Single substitutions in a nanobody against the RiboL-PSP-HEPN domain protein of Flavobacteriales

The target is a RiboL-PSP-HEPN domain-containing protein from Flavobacteriales, and the binder is a nanobody of 112 residues. Residues are counted straight along each chain as shown.

Target sequence: MHSFSELILRSSAFLQNTLEEIENKILKELETSGATNHVKNLQMINLQKTFFFIGVFSYYEALLQERLECKNGFEETKNILKENNENELLENFIELQLIVNVLKHGKGRSYDQLFEKSDRKINIKIKAIDEAFFDEGNIDEISSLIEVNNEFIEQSIKIINDVSFKIQKYRSDIFI

Starting nanobody: EVQLVESGGGLVQAGGSLRLSCVASGIDVSKSLLAWYRQPPGNERDWVATIFRSIAIYADSVKGRFTVSRDNAKNTLYLQMNSLEPEDTATYYCWDDKSGIWGQGTLVTVSS

Co-folded model of the target and the binder:
């Protein structure tokens, strides 16, 4: 049986390598052409990364809830980390949850907390409400407040793996 | 054609250290999902560690003692093994996830 962290790392490797290959081809073509289709394809690549991360994190919540036999997988996980003085990992996990909430819901309490935080642990690009990540055409109308890049995905997998390791340490009857 | 060649195995006393190498050809180590596995005598092959780009994950039994790394210029994967225990005795294998290719293995024996 493979751990959740191993499966999502394999999935990430496939996704990141495939998208990087496509992105490099598009960027090379843009050196000689500024076609609108190339810009849309770059936006599509960023969207795939966002979908991947939201899916991974949402599935992880469901898995934790099932394995911990609780009403809320993430809340029980945070309780376990807090009770065992895993404060740094807890902060990282909470920050990751805030980012997912912004990706899903946009503006709101999670965005305010995240945008105003001066000591963010996770390296991400966060837009002010009226900013744009891209300067081409109508792309700003569908862009998110957070850019999901490969570094963020890799950091997220590491945090999930560390959380799973600690949960299994404190609940040795559970496999994640 | 993908080829993985492990080296660096040998006999070491408990508490000692050893570094294994896996020289790769036919793949680009810097973009590959690579793993170390080990097979104790008379047992199944067990996962040890996986590396992809900037992240490595480890089996619980080796976490904190083993470190996986790579040298992209030499297209080589490494496993640094510290605080070795007799239970670490096994044939160690390098694995490339995409191709499914294994190396030939390198034997590590940890004596008490």
């Amino acid at each position: 049986m493979h751990s959740f962290s191993e499966l999502i790392l394999r999935s990430s490797a496939f996704l990141q390598n495939t998208l990087e290959e496509i992105e490099n081809k598009i960027l090379k073509e843009l050196e000689t052409s500024g076609a609108t289709n190339h810009v849309k394809n770059l936006q599509m690549i960023n969207l795939q990364k966002t979908f991947f991360f939201i899916g991974v994190f949402s599935y992880y919540e469901a898995l934790l809830q099932e394995r911990l036999e609780c009403k809320n997988g993430f809340e029980e996980t945070k309780n376990i980390l807090k009770e065992n003085n895993e404060n740094e990992l807890l902060e990282n996990f909470i920050e990751l949850q805030l980012i997912v909430n912004v990706l899903k819901h946009g503006k709101g309490r999670s965005y305010d907390q995240l945008f105003e935080k001066s000591d963010r642990k996770i390296n991400i690009k966060i837009k002010a409400i009226d900013e744009a990540f891209f300067d081409e055409g109508n792309i700003d109308e569908i862009s998110s407040l957070i850019e999901v890049n490969n570094e963020f995905i890799e950091q997220s997998i590491k945090i999930i793996n560390d959380v799973s390791f600690k949960i299994q340490k404190y609940r040795s009857d559970i496999f994640i | 054609e993908v080829q993985l060649v492990e080296s660096g195995g040998g006999l070491v006393q408990a508490g000692g250290s050893l570094r294994l190498s896996c020289v790769a050809s036919g793949i680009d180590v810097s973009k590959s999902l690579l793993a170390w596995y080990r097979q104790p005598p008379g047992n199944e092959r067990d996962w040890v560690a996986t590396i992809f780009r900037s992240i490595a994950i480890y089996a619980d039994s080796v976490k904190g003692r083993f470190t996986v790394s790579r040298d992209n210029a030499k297209n080589t994967l490494y496993l640094q093994m510290n605080s070795l225990e007799p239970e670490d005795t096994a044939t160690y294998y390098c694995w490339d996830d995409k191709s499914g290719i294994w190396g030939q293995g390198t034997l590590v024996t940890v004596s008490s």

Every structure and every outcome described here was computed, the outcomes from scores of the modelled interface; nothing was measured in an experiment.

The first variant carried the substitution L33Y, in CDR1 of the nanobody. In the starting design, the first incumbent, L33 lay against the target's L9, R10 and A13, a patch that is nonpolar apart from the arginine.

By the model, this variant was about as likely to bind as the incumbent, which therefore stayed in place. Y33 covered the same three target residues, and the unchanged K31 of the binder gained a salt bridge with the target's E20. The likely reason for the tie is that an aromatic ring can cover this patch much as leucine does.

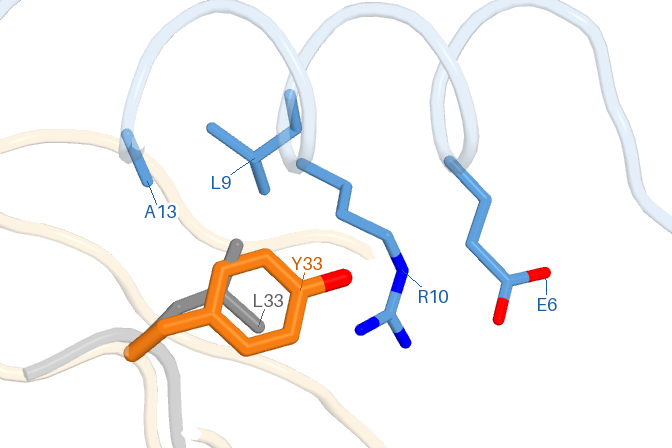
Close-up of L33Y, with the old side chain in gray, the new one in orange and the target's E6, L9, R10 and A13 in blue. Each close-up shows one of several predicted models, with close polar atoms joined by dashes; a bond that most other predictions lack is treated as absent in the text.

Next came I55P, in CDR2. The incumbent's I55 made nonpolar contact with the target's E154, I157 and K158.

The variant came out far behind in the prediction, and I55 was kept. The model did not settle on a trustworthy placement for the complex, so no new contacts can be read. Proline's ring restricts the backbone, which may have kept the loop from taking the shape it needed.

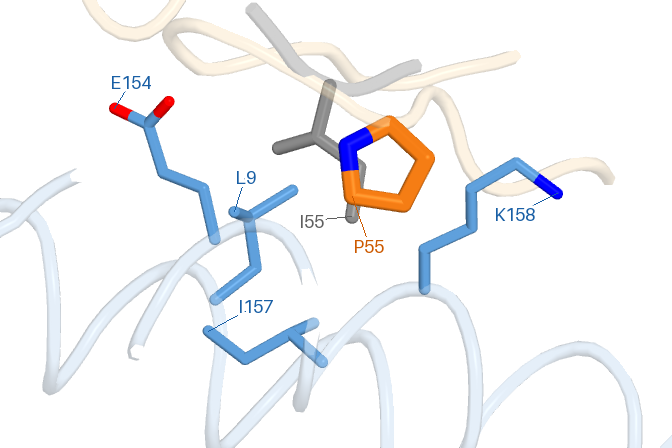
Close-up of I55P with the target's L9, E154, I157 and K158.

The substitution R53F also fell in CDR2. R53 of the incumbent hydrogen-bonded to the target's N17 and formed a salt bridge with its E20.

Phenylalanine made the nanobody much less likely to bind, by the model, and R53 remained. Again there was no reliable pose to inspect. A plausible reading is that a large nonpolar ring suits these polar neighbors poorly, since its side chain can form neither a salt bridge nor a conventional hydrogen bond.

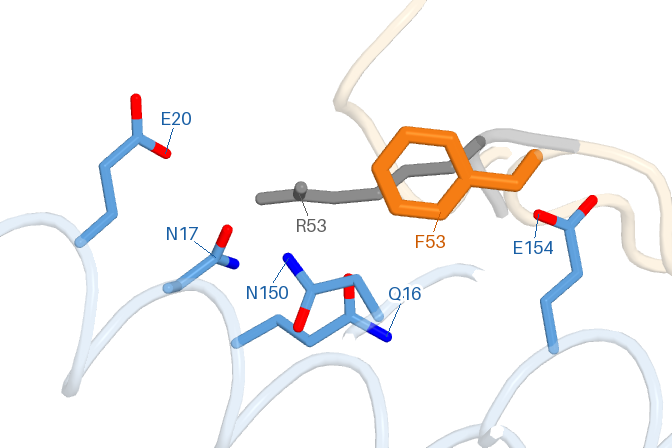
Close-up of R53F with the target's Q16, N17, E20, N150 and E154.

K31R exchanged one positively charged side chain for another in CDR1. The incumbent's K31 held the target's N17 through a hydrogen bond from its own backbone, not from its side chain.

The prediction put the two level, so K31 stayed. R31 kept the backbone hydrogen bond, and its side chain added a hydrogen bond to the backbone of N17 and a salt bridge with the target's E20. Those additions brought no predicted gain, and the contacts alone do not say why; perhaps polar contacts of this kind cost about as much as they return.

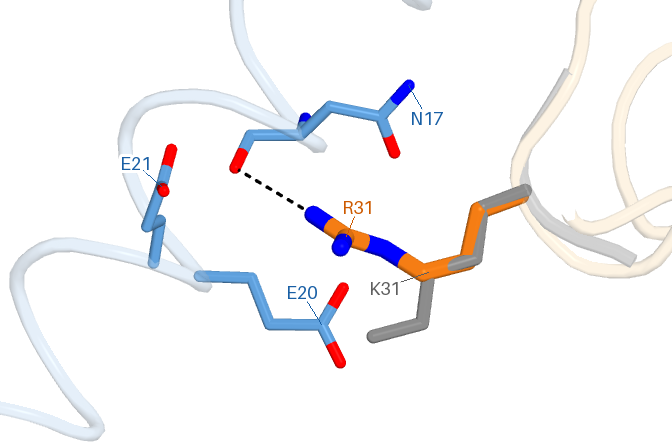
Close-up of K31R with the target's N17, E20 and E21.

F52P returned to CDR2. In the incumbent, F52 spread over the target's L9, A13, Q16 and N17, a broad contact for a single side chain.

This variant was far less likely to bind, by the model, and F52 was retained. The complex had no dependable modelled pose. Proline has no aromatic ring, and the loss of that large flat surface probably contributed.

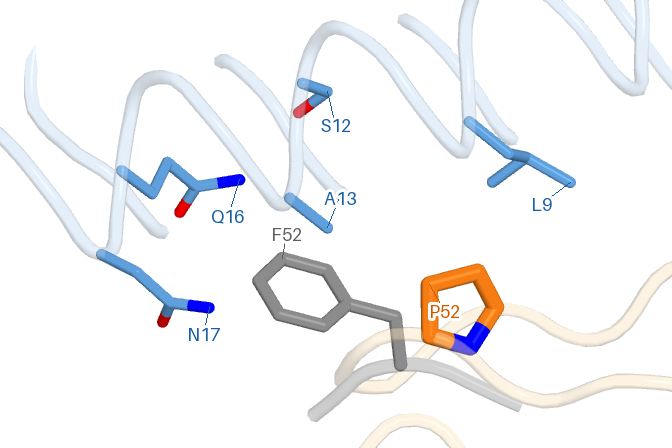
Close-up of F52P with the target's L9, S12, A13, Q16 and N17.

The next substitution, S54Y, put a large aromatic residue at another CDR2 position. The incumbent's S54 was small and hydrogen-bonded to the target's E154.

The variant came out behind in the prediction, by a clear but not extreme margin, and S54 was kept. Y54 had only marginal contact with E154, and the hydrogen bond was gone. Tyrosine can hydrogen-bond too, so its size is the likelier problem.

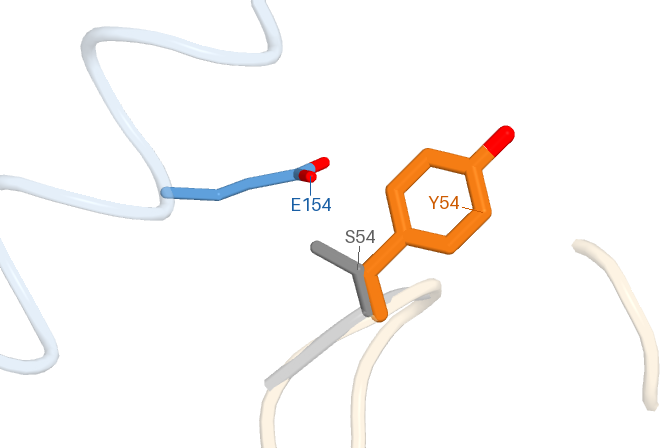
Close-up of S54Y with the target's E154.

L33D tested a charged residue at the CDR1 position already seen, where the incumbent's L33 rested on the target's L9, R10 and A13.

Aspartate left the variant far less likely to bind, by the model, and L33 stayed. No confident placement emerged. A negative charge might have been expected to suit R10, but it probably sits badly against nonpolar L9 and A13.

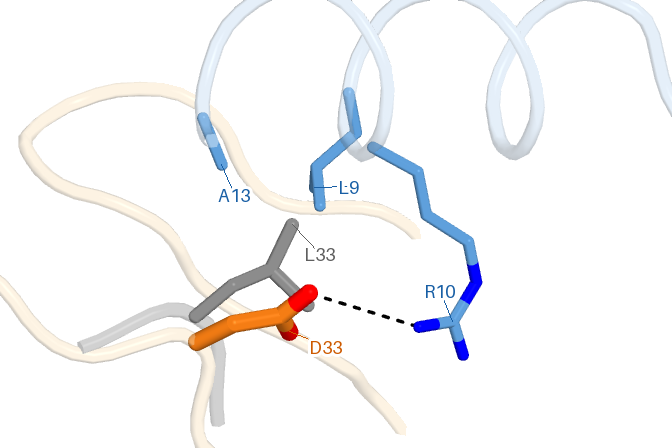
Close-up of L33D with the target's L9, R10 and A13.

With I55W, the CDR2 isoleucine that touched the target's E154, I157 and K158 gave way to the largest of the natural side chains.

The prediction placed this variant far behind the incumbent, which went forward unchanged. The model offered no trustworthy pose. Tryptophan is largely nonpolar, so sheer bulk is the more likely difficulty.

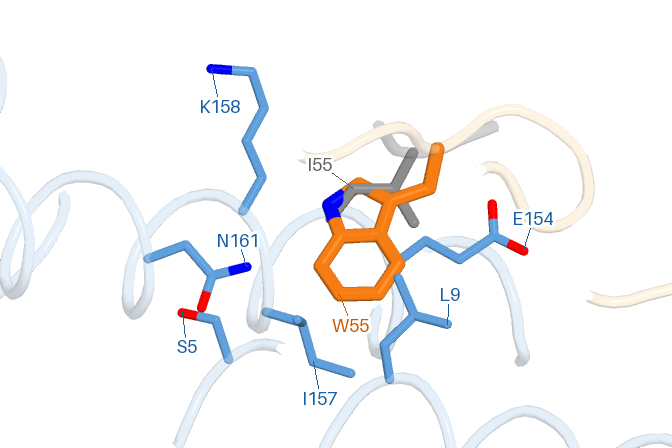
Close-up of I55W with the target's S5, L9, E154, I157, K158 and N161.

F52G went to the opposite extreme at position 52 of CDR2, removing the side chain that had covered the target's L9, A13, Q16 and N17.

The variant was less likely to bind, by the model, though the drop was smaller than the one for F52P, and F52 stayed. G52 kept only slight contact with L9 and E154 of the target, while the binder's I55 gained a backbone hydrogen bond to E154. That gain evidently did not make up for the lost aromatic surface.

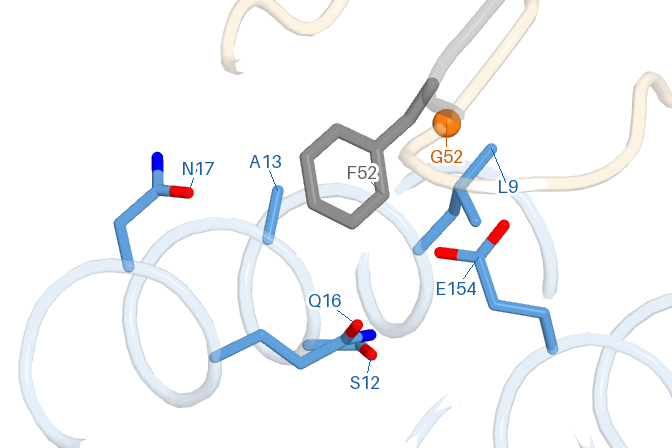
Close-up of F52G with the target's L9, S12, A13, Q16, N17 and E154.

D97E lengthened an acidic side chain in CDR3 while keeping its charge. The incumbent's D97 lay against the target's R10 and formed a salt bridge with it.

The variant came out ahead in the prediction, and E97 was carried forward into a new incumbent. The direct contact had in fact weakened: E97 only grazed R10, and the salt bridge was lost. Meanwhile the binder's W95 moved into contact with R10. An aromatic ring can pair well with a positively charged side chain, which may account for the gain, although the contacts do not settle it.

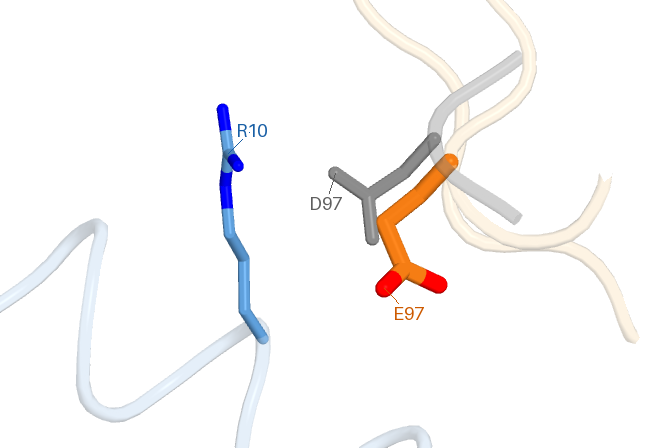
Close-up of D97E with the target's R10.

I55K was made on this new incumbent, in which the CDR2 residue I55 touched the target's L9, I157 and K158.

Lysine made binding much less likely, by the model, so I55 was retained. There was no reliable pose. A positive charge placed near the target's own K158 and beside nonpolar L9 and I157 is a probable cause.

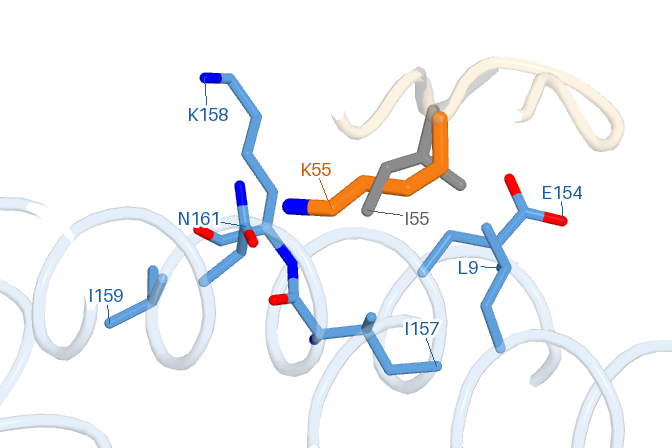
Close-up of I55K, laid onto the earlier design's pose, with the target's L9, E154, I157, K158, I159 and N161.

L33P brought proline to CDR1, where the incumbent's L33 still covered the target's L9, R10 and A13.

The variant fell behind in the prediction, clearly though not drastically, and L33 stayed. P33 touched only A13. Elsewhere in the binder, E97 came to rest on the target's R10, and R53 lost its hydrogen bond to N17. Proline's smaller side chain probably leaves too much of the nonpolar patch uncovered.

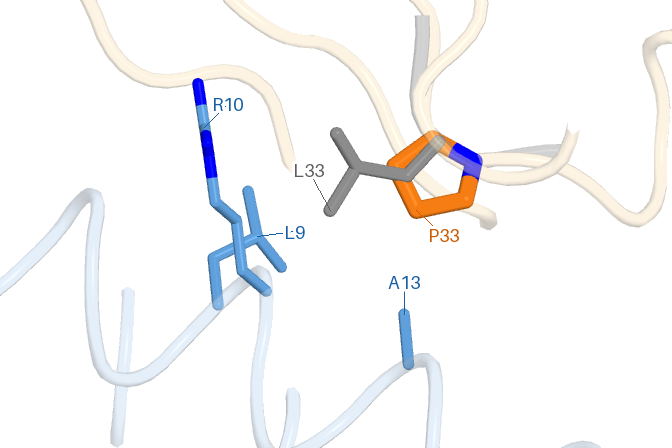
Close-up of L33P with the target's L9, R10 and A13.

I55Y placed a tyrosine in CDR2 where the incumbent's isoleucine met the target's L9, I157 and K158.

It was far less likely to bind, by the model, and I55 was kept. The pose could not be trusted. Tyrosine is both bulkier and more polar than isoleucine, and either difference could hurt here.

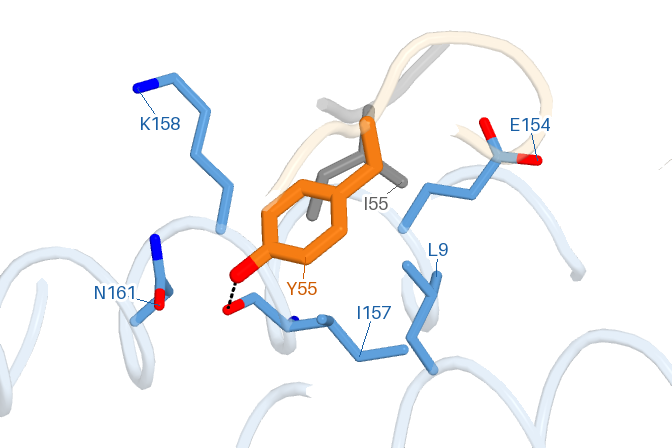
Close-up of I55Y with the target's L9, E154, I157, K158 and N161.

F52L kept a nonpolar side chain at position 52 of CDR2 but gave up the aromatic ring. The incumbent's F52 lay across the target's L9, A13, Q16 and N17.

The variant came out far behind in the prediction, and F52 remained. No confident pose was found. The result suggests that greasiness alone is not enough and that the ring matters. Why leucine should fare worse than glycine did is something the contacts do not explain.

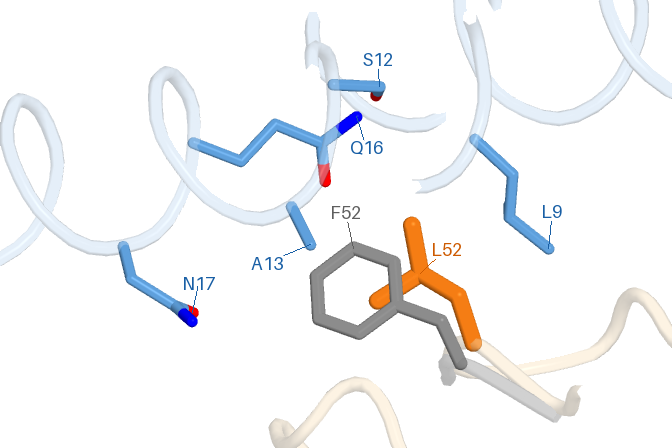
Close-up of F52L with the target's L9, S12, A13, Q16 and N17.

R53S replaced a long, charged CDR2 side chain with a short polar one. In the incumbent, R53 hydrogen-bonded to the target's N17, formed a salt bridge with E20 and lay against E154.

This variant was far more likely to bind, by the model, and S53 became part of the incumbent. S53 hydrogen-bonded to the target's E154. Around it, the binder's Y37 gained contact with H2, T50 shifted from L9 to E6, and I55 lost its contacts with I157 and K158. A small polar residue may have let the loop settle better, but with so many contacts changing, that remains a guess.

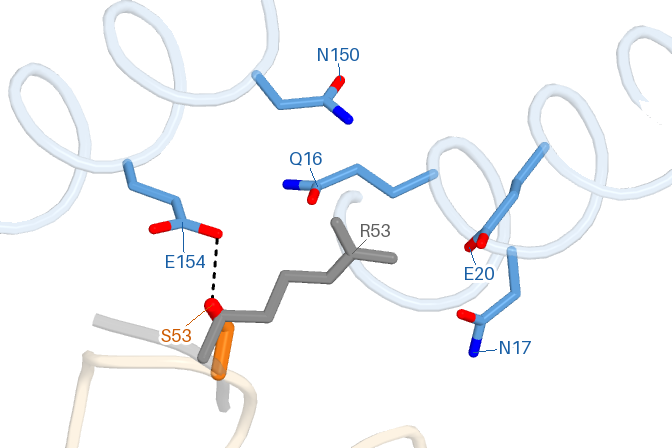
Close-up of R53S with the target's Q16, N17, E20, N150 and E154.

I55V trimmed the CDR2 isoleucine to a slightly smaller branched side chain. In the updated incumbent, I55 touched the target's L9 and E154.

The variant came out ahead in the prediction, and V55 was carried forward. It kept both contacts and added one with K158, while the binder's S54 gained a backbone hydrogen bond to K158. Valine is still nonpolar but more compact, which probably suits the rearranged loop.

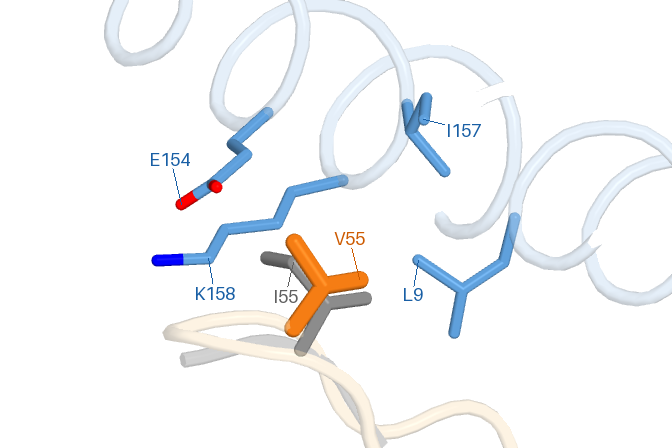
Close-up of I55V with the target's L9, E154, I157 and K158.

S54T added one methyl group to the neighboring CDR2 residue. The incumbent's S54 hydrogen-bonded to the target's E154 and, through its backbone, to K158.

The model rated the two about equally likely to bind, so S54 stayed. T54 preserved both of those interactions and added a backbone hydrogen bond to E154. Threonine carries the same hydroxyl group as serine and is only a little larger, which fits the lack of change.

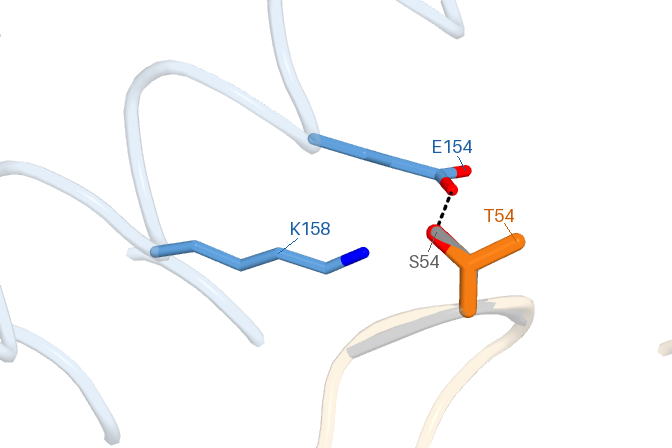
Close-up of S54T with the target's E154 and K158.

V55G stripped the side chain from position 55 of CDR2, where the incumbent's V55 touched the target's L9, E154 and K158.

The variant was far less likely to bind, by the model, and V55 was kept. No dependable pose resulted. Glycine offers no nonpolar side chain to fill the space, and its flexibility may also unsettle the loop.

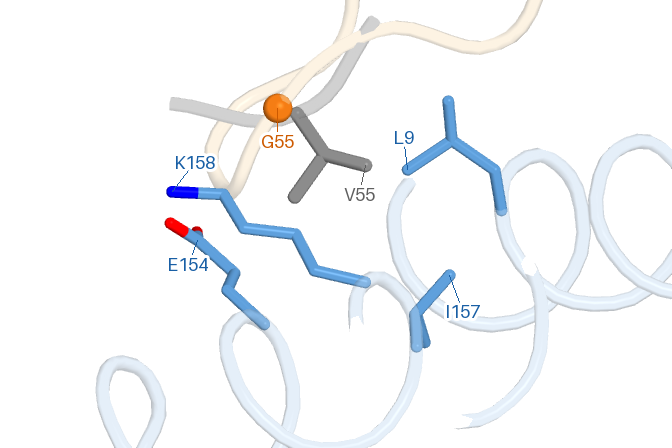
Close-up of V55G, laid onto the earlier design's pose, with the target's L9, E154, I157 and K158.

That was the last variant. The best design overall was the incumbent that came through it, which differed from the starting nanobody by D97E, R53S and I55V and was far more likely to bind, by the model.

Final nanobody: EVQLVESGGGLVQAGGSLRLSCVASGIDVSKSLLAWYRQPPGNERDWVATIFSSVAIYADSVKGRFTVSRDNAKNTLYLQMNSLEPEDTATYYCWDEKSGIWGQGTLVTVSS

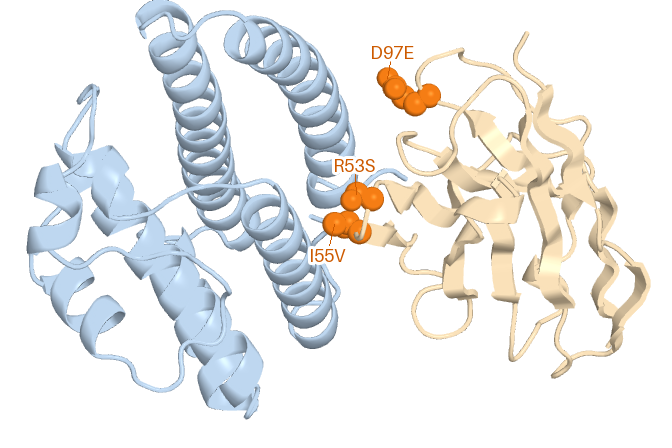
The whole final complex, with the target in pale blue, the nanobody in pale orange and the side chains that differ from the start as orange spheres.

What this target wants from a binder, as far as the predictions go, is a well-fitted CDR2 supported by a nonpolar contact from CDR1. At position 52 they favor phenylalanine, lying over the target's L9, A13, Q16 and N17; proline, glycine and leucine all fell behind. At position 55 they favor a compact, branched, nonpolar side chain. Valine did better than isoleucine, but only after R53S was in place, so its advantage may depend on that change. Proline, glycine, lysine, tyrosine and tryptophan are best avoided there.

At position 53 the predictions favor small, polar serine over arginine, and they count strongly against phenylalanine. The salt bridge with E20 was evidently dispensable, though serine was tested only with E97 present. Position 54 calls for a small hydroxyl-bearing residue near E154: serine and threonine were equivalent, while tyrosine was worse. At position 33, leucine or tyrosine can cover L9, R10 and A13; proline covers too little, and aspartate brings a charge to a mostly nonpolar patch. Lysine and arginine served equally well at position 31.

In CDR3, glutamate was favored over aspartate at position 97 even though its direct contact with R10 was weaker, perhaps because W95 could then reach R10. The final model also shows Y37, W47 and T50 touching the target's first few residues, and I57 and K63 meeting its helices, but none of these positions was varied, so their importance is untested. The broader lesson is that more contacts did not always mean stronger predicted binding: extra polar contacts at position 31 brought nothing, while giving up a salt bridge at position 53 accompanied the largest predicted gain.